Side-chain edits in a minibinder against an Inhella nuclear transport factor 2 family protein

The starting design is a 77-residue helical minibinder that lies across the strands of its target, a nuclear transport factor 2 family protein from Inhella.

Target: MQLHDIEAFFRAYADAYQDLNGDAVAAHCAAPMAISQGGKVTWWAEHAPVQDNMRQLCAVYREAGLDRVDFAIEQATLMGAHDAFALLRWTLTRADGSLLQQFRTGYHLHRHGGRTQVLLVTAFDENLAAMKPGA

Starting binder: SDEQLKYILIDFVSAAQMQKGFGKTVEEMKAYAKKIYGQFFDEKTIDEIVEVVANEDDEKAYEKAKEIFEKFLKERN

The two are predicted to dock like this:
Amino acid sequence: MQLHDIEAFFRAYADAYQDLNGDAVAAHCAAPMAISQGGKVTWWAEHAPVQDNMRQLCAVYREAGLDRVDFAIEQATLMGAHDAFALLRWTLTRADGSLLQQFRTGYHLHRHGGRTQVLLVTAFDENLAAMKPGA
Amino acid sequence: SDEQLKYILIDFVSAAQMQKGFGKTVEEMKAYAKKIYGQFFDEKTIDEIVEVVANEDDEKAYEKAKEIFEKFLKERN
Repeated sequence: MQLHDIEAFFRAYADAYQDLNGDAVAAHCAAPMAISQGGKVTWWAEHAPVQDNMRQLCAVYREAGLDRVDFAIEQATLMGAHDAFALLRWTLTRADGSLLQQFRTGYHLHRHGGRTQVLLVTAFDENLAAMKPGA
Repeated sequence: SDEQLKYILIDFVSAAQMQKGFGKTVEEMKAYAKKIYGQFFDEKTIDEIVEVVANEDDEKAYEKAKEIFEKFLKERN
């Protein structure tokens, strides 16, 4: 895995979210995969629950009025030949240009068989605020 | 940098918790962690953090891992 692969991965990942296409988002995720939040790890062994999660997340974003998904990669660190950690800052905006949410998320990316997928998502202090309807 | 290592620590603890959830042995968890995180931490630190994850509830494991990390940083400086 190389650093330019990480940037390309997140461009495609962000586009899937911006399209509110939960199945496209889930296609970027491994099975098994995990989400770490608040000192607790939740995991799914199969891809179907991952798809269900991403469909629900996109439904929340749709109700909140999500229109545009932007990101900056604040840290990208290769971890051996097949793994990387990335810290992203997300900026989500509505069609009228108002800020919906800004937050940071950590990603453990794993490359297998020429595919790069999210193996682990780490939510920090502000991840829950991304689920709230805009004010 | 120490800030970047903080985020790597969180990733490490979370990945170890995932492996524990899938039934990996402590020795398998240690081997994986050394392969992935050995460029950041010495073997003693890795072994201690894995032992904490293996033996503690998830929330307490994070707290104890932070203590091990802070000690590691002090001994480096």

All structures here, and every gain, loss or tie, are computed rather than measured.

Helix 1 supplies most of the interface, running from binder Y7 against target F85, L87 and F124 to binder M18 and F22 around target P32. Helix 2 gathers around target M79, and helix 4 touches target G39. Each variant is compared with the reference, meaning the best design so far.

Variant 1. Y37S shrinks a helix 2 tyrosine that rests against target M79. Should it be adopted, the target is predicted to be held more weakly. The serine makes no lasting contact, and binder F40 also leaves M79, although binder Q39 gains a hydrogen bond to the backbone of target L78. Serine is probably too small to cover the methionine, and Y37 stays.

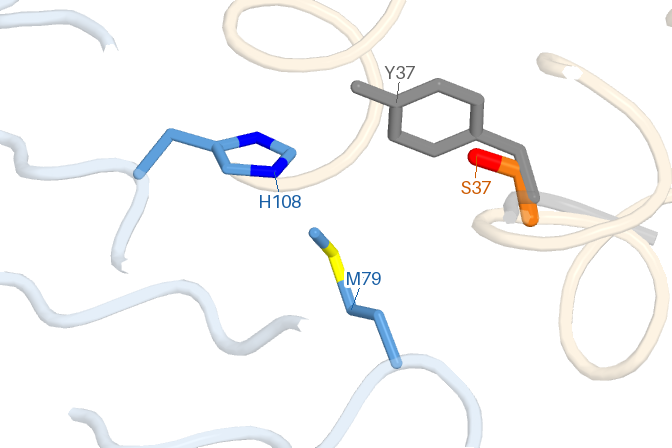
Y37S beside target M79 and H108, with the old side chain gray, the new one orange and target residues blue. The close-ups each come from a single predicted structure, whose polar contacts are dashed; the text counts only contacts that most of the models share.

Variant 2. Y7D replaces a helix 1 tyrosine that lies on target F85, L87 and F124 and hydrogen-bonds to target R104. The resulting binder is a far weaker predicted hit than the reference. The aspartate finds no stable partner, and the binder sits differently on the target. A short, charged side chain is likely a poor match for this hydrophobic patch.

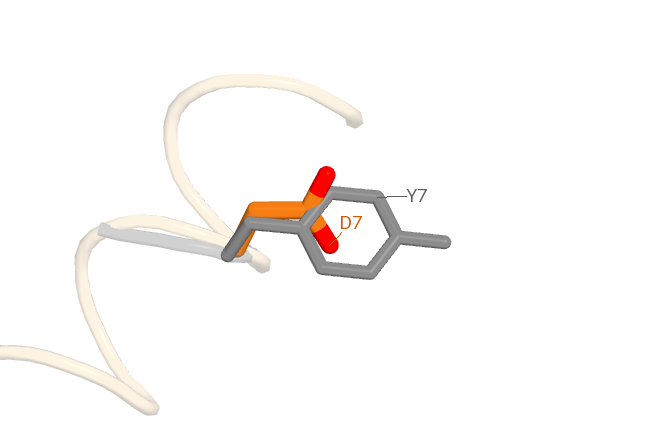
Y7D, with the old binder laid onto the new pose and no target residue close enough to draw.

Variant 3. F22Y adds a hydroxyl to the helix 1 ring that meets target P32 and W43. By prediction, it is likely a large setback. The variant cannot be placed on the target with confidence, so there are no contacts to interpret. One possibility is that the site offers the hydroxyl neither room nor a partner.

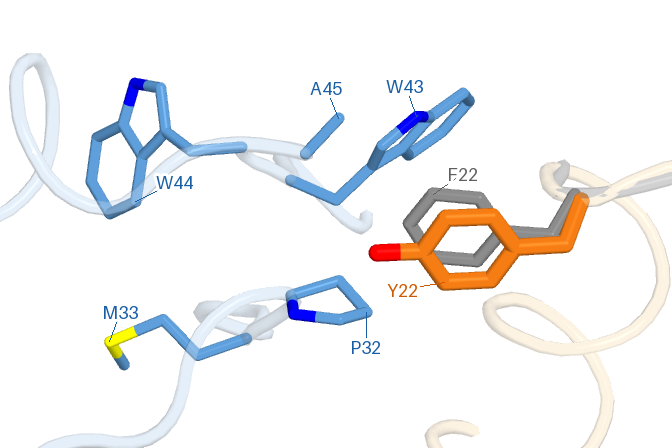
F22Y laid onto the earlier design's pose, near target P32, M33, W43, W44 and A45.

Variant 4. Let's talk about Y7I, which puts a branched hydrophobe in place of the tyrosine contacting target F85, L87, F124 and R104. It is predicted to hurt binding badly. Isoleucine keeps only F85, which suggests that being nonpolar is not enough and that the side chain also needs reach.

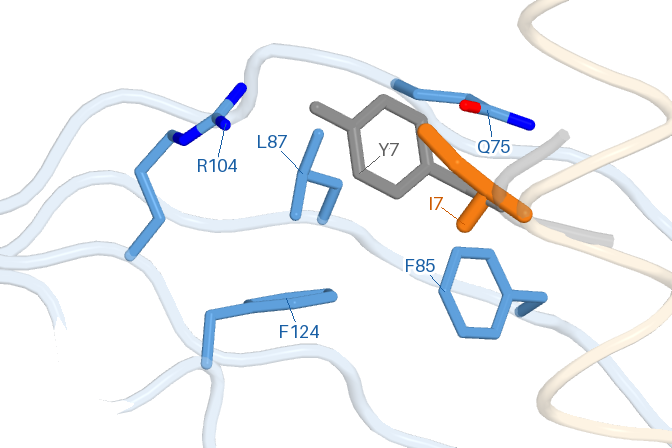
Y7I among target Q75, F85, L87, R104 and F124.

Variant 5. Y62N changes the helix 4 tyrosine that leans on G39 in a target loop. This binder is expected to bind more avidly than the reference, and the edit is carried forward. The asparagine hydrogen-bonds to the G39 backbone. Glycine has no side chain to nestle against, so a small polar partner plausibly suits it better than a ring.

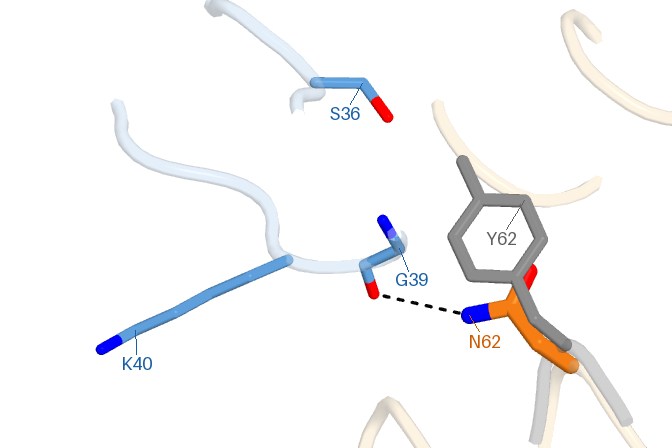
Y62N near target S36, G39 and K40.

Variant 6. F40Y adds a hydroxyl to a helix 2 ring lying on target T77 and M79. The modelled binder is left about as able to bind, so F40 stays. Tyrosine keeps those contacts, touches target L78 and hydrogen-bonds to its backbone, while binder Q39 bonds to the backbone of target G80. The new bonds may only repay the cost of taking polar groups out of water.

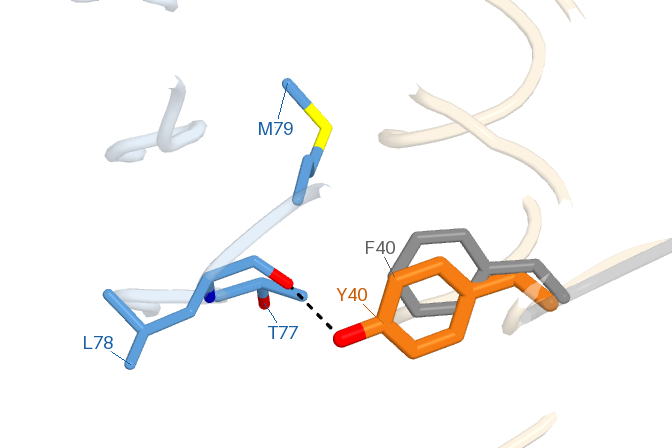
F40Y beside target T77, L78 and M79.

Variant 7. A15L enlarges a helix 1 alanine that only grazes target L120. With it adopted, the target is predicted to be held more tightly, and the reference becomes Y62N+A15L. The leucine reaches target L119, probably filling nonpolar space that alanine leaves open.

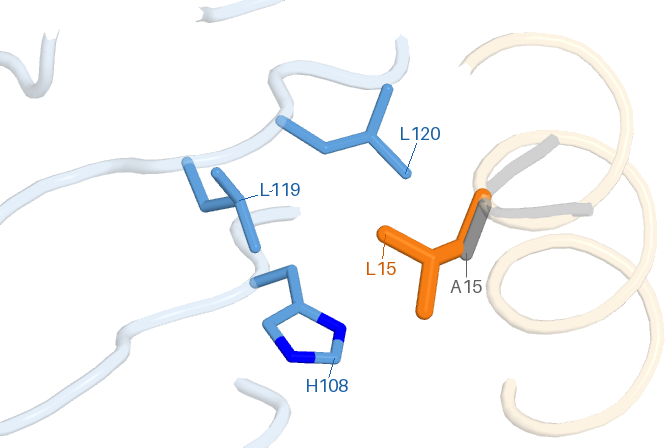
A15L near target H108, L119 and L120.

Variant 8. Y7M substitutes a flexible chain for the ring that covers target F85, L87 and F124 and bonds to R104. The predicted hit is comparable to the reference, which keeps Y7. Methionine holds F85 and F124, and binder F22 picks up target W44. Spanning both phenylalanines with an uncharged side chain seems to matter more than the R104 hydrogen bond.

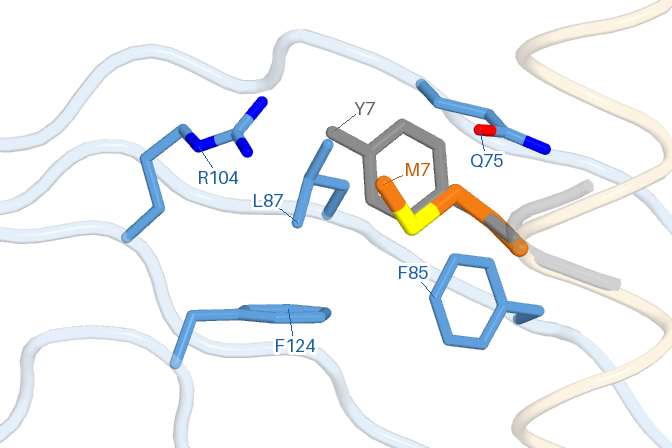
Y7M among target Q75, F85, L87, R104 and F124.

Variant 9. Y37F removes the hydroxyl from the tyrosine against target M79. For predicted binding it is likely a wash, and it is not kept. Phenylalanine still contacts M79. Taken with the serine result, this points to the ring as the useful part.

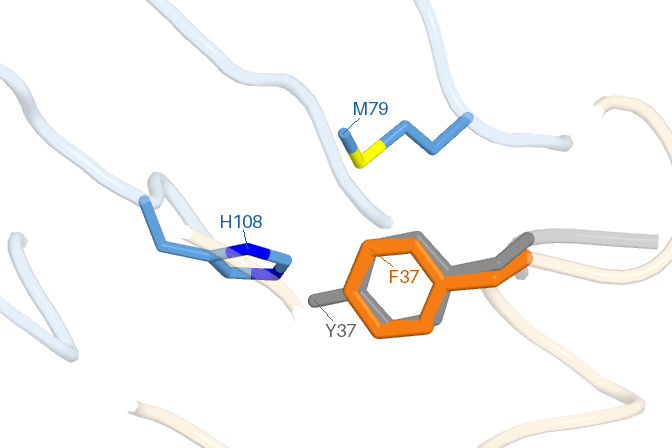
Y37F beside target M79 and H108.

Variant 10. Consider L15V, which shortens the leucine touching target L119. It leaves predicted binding about unchanged, so L15 stays. Valine contacts target H108 instead, and binder M18 loses target P32. The position appears to accept different hydrophobes without requiring a particular partner.

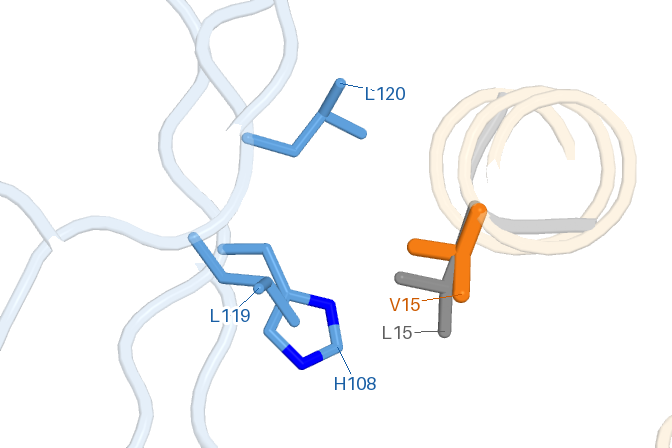
L15V near target H108, L119 and L120.

Variant 11. I36Q puts an amide where a helix 2 isoleucine sits against target M79 and D83. This binder is expected to bind less avidly than the reference. Glutamine stays on D83 and hydrogen-bonds to it but gives up M79, while binder L15 shifts from target L119 to H108. The polar bond apparently does not make up for the lost hydrophobic contact.

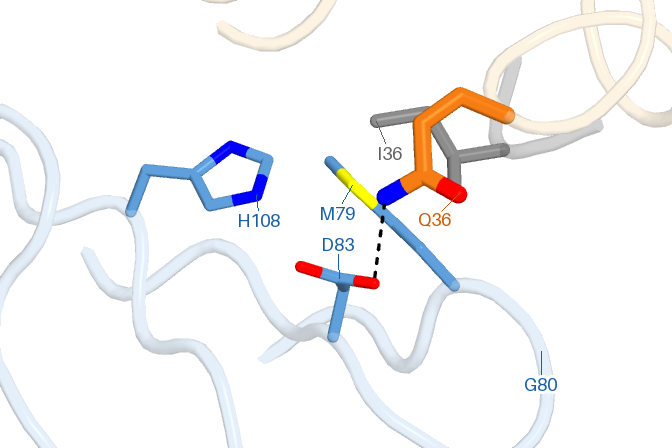
I36Q near target M79, G80, D83 and H108.

Variant 12. M18I replaces a helix 1 methionine that stretches over target P32, M33, A34 and L119. The modelled binder is left less able to bind. Isoleucine touches only target A34 and V41, while binder L15 loses target L119 and binder F22 loses target A45. The shorter, branched side chain probably cannot fill the site and may unsettle its neighbours.

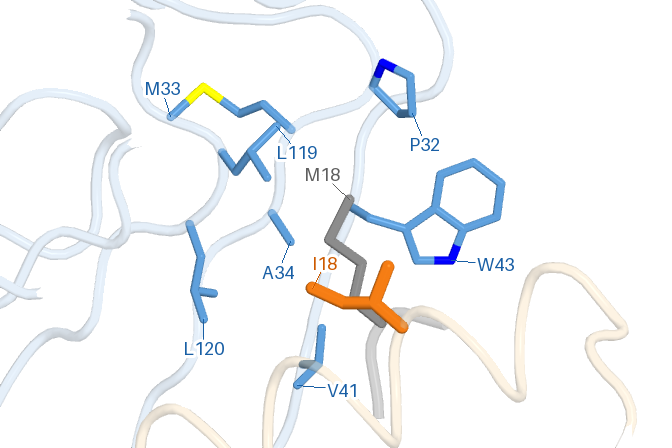
M18I among target P32, M33, A34, V41, W43, L119 and L120.

Variant 13. Y7E puts glutamate in place of the tyrosine contacting target F85, L87, F124 and R104. Were it adopted, the predicted hold on the target would be far weaker. Glutamate still reaches F85 and F124, but binder Q4 loses its hydrogen bond to target Q75, and binder I8 and L15 lose target M79 and L119, respectively. Methionine is tolerated against the same rings, so burying a charge is the likely problem.

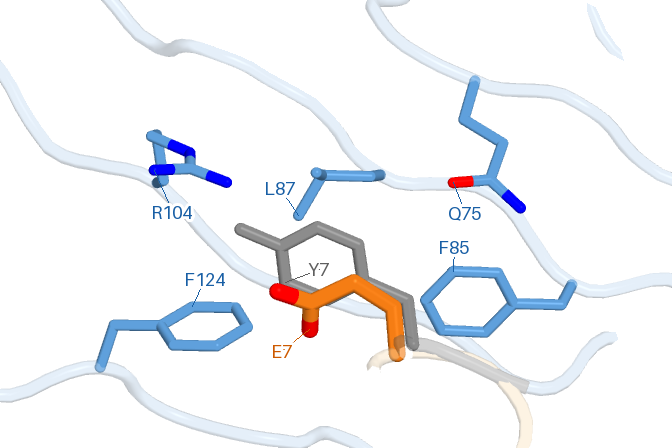
Y7E among target Q75, F85, L87, R104 and F124.

Variant 14. M18W brings a large ring to where methionine meets target P32, M33, A34 and L119. The computed hit is on a par with the reference, so M18 stays. Tryptophan keeps those partners and adds target V41 and W43, while binder L15 loses L119. There seems to be room for bulk, though the gain may be offset at the neighbouring leucine.

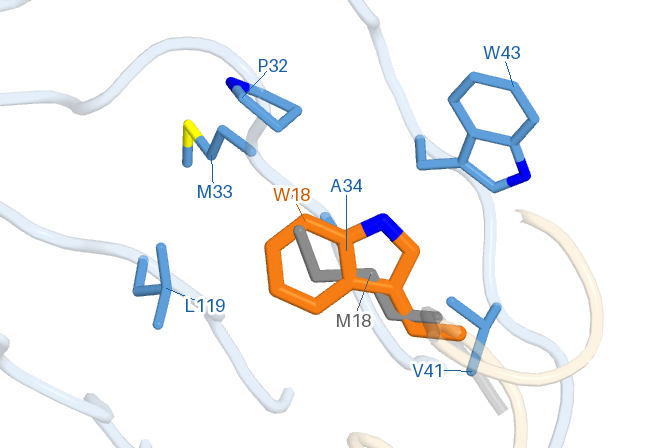
M18W among target P32, M33, A34, V41, W43 and L119.

Variant 15. F40Q exchanges the ring on target T77 and M79 for a flexible amide. The prediction makes it a likely improvement, and it joins the reference. Glutamine only brushes target T77, L78 and M79, and binder M18 loses target L119, but binder I36 gains a backbone-to-backbone hydrogen bond with target G80. The glutamine's own contacts do not explain the gain. Removing the ring may let helix 2 settle against that loop.

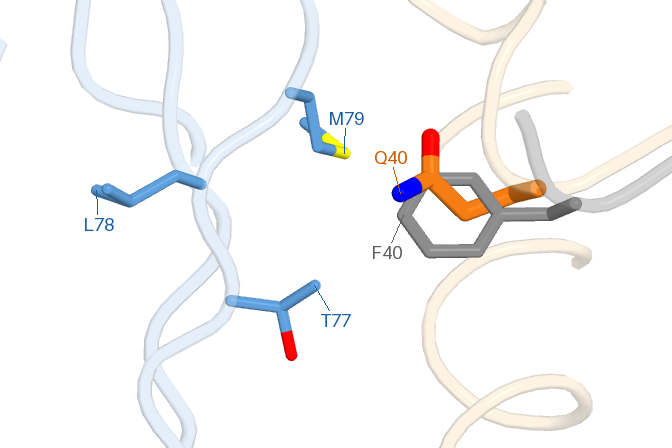
F40Q beside target T77, L78 and M79.

Variant 16. Take Q4Y, early in helix 1, where glutamine touches target Q75 and hydrogen-bonds to it through the binder backbone. It makes little difference to predicted binding and is not kept. Tyrosine contacts target Q75, T77 and F85 and bonds to both the backbone and side chain of T77, while binder Y7 gains a hydrogen bond to target E126. The contacts leave it unclear why no benefit follows.

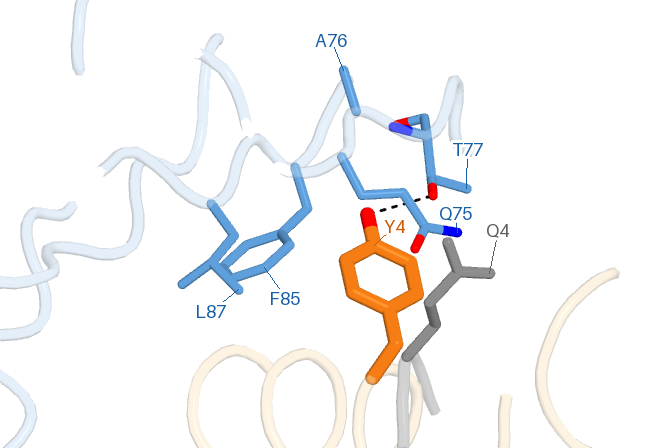
Q4Y near target Q75, A76, T77, F85 and L87.

Variant 17. D11E lengthens a helix 1 aspartate that touches target F85 and H108 and hydrogen-bonds to the histidine. This binder is expected to bind less avidly than the reference. Glutamate keeps those interactions and adds target L120, but the backbone bond between binder I36 and target G80 disappears. The extra length may nudge helix 2 off the loop.

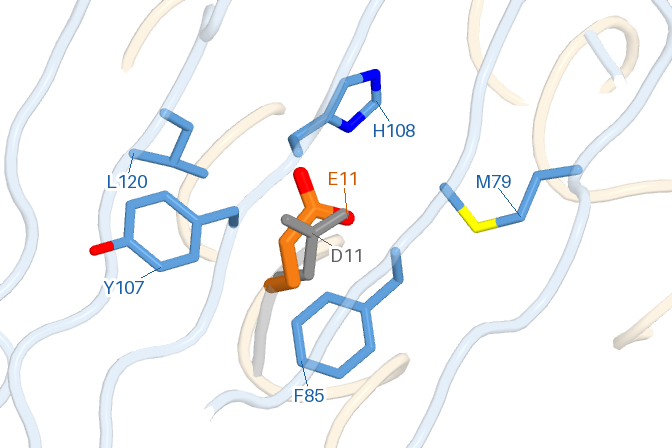
D11E among target M79, F85, Y107, H108 and L120.

Variant 18. L15W enlarges a leucine that, in the current reference, only skims target H108 and L120. The modelled binder remains about as able to bind, and L15 stays. Tryptophan makes only glancing contact with target H108, L119 and L120. Binder M18 regains L119, and binder Y37 hydrogen-bonds to H108 as binder I36 loses touch with it. These shifts may roughly cancel.

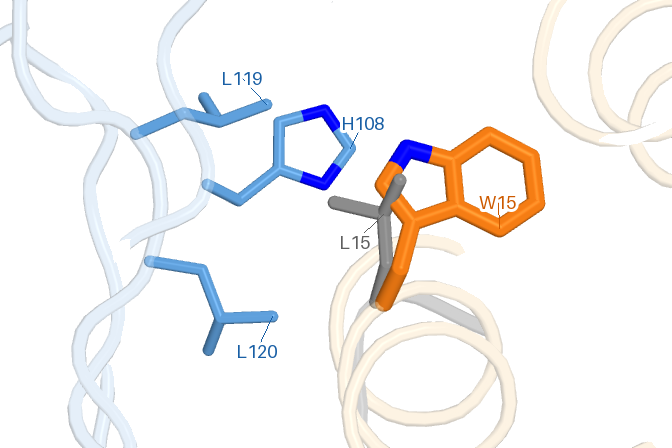
L15W near target H108, L119 and L120.

The best design overall is A15L+F40Q+Y62N. It is predicted to bind far better than the start, with a confidently modelled interface.

Final binder: SDEQLKYILIDFVSLAQMQKGFGKTVEEMKAYAKKIYGQQFDEKTIDEIVEVVANEDDEKANEKAKEIFEKFLKERN

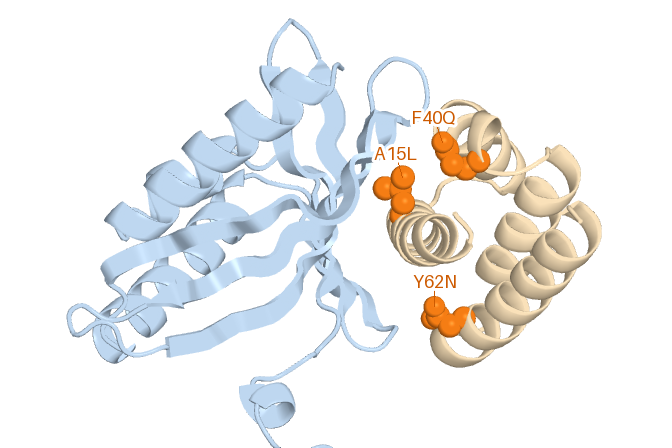
The final complex, with the target pale blue, the binder pale orange and the side chains from A15L+F40Q+Y62N as orange spheres.

For this target, the predictions favor a largely hydrophobic helix 1 face with polar groups in specific places. Binder position 7 needs an uncharged side chain that spans target F85 and F124, as tyrosine and methionine do. Position 15 prefers leucine to alanine, with valine and tryptophan comparable to leucine. Position 18 takes methionine or tryptophan to reach target P32 and M33, and position 22 favors phenylalanine. Binder I8, S14 and Q17 also line the interface, but their preferences are untested.

On helix 2, the predictions favor covering target M79 with isoleucine at binder position 36 and an aromatic ring at 37, while 40 does better with glutamine than with either ring tried. The favored polar contacts run from binder D11 to target H108, from binder N62 to the backbone of target G39, and between the backbones of binder I36 and target G80. In the binder, the predictions advise against acids or isoleucine at 7, glutamate at 11, isoleucine at 18, tyrosine at 22, glutamine at 36 and serine at 37.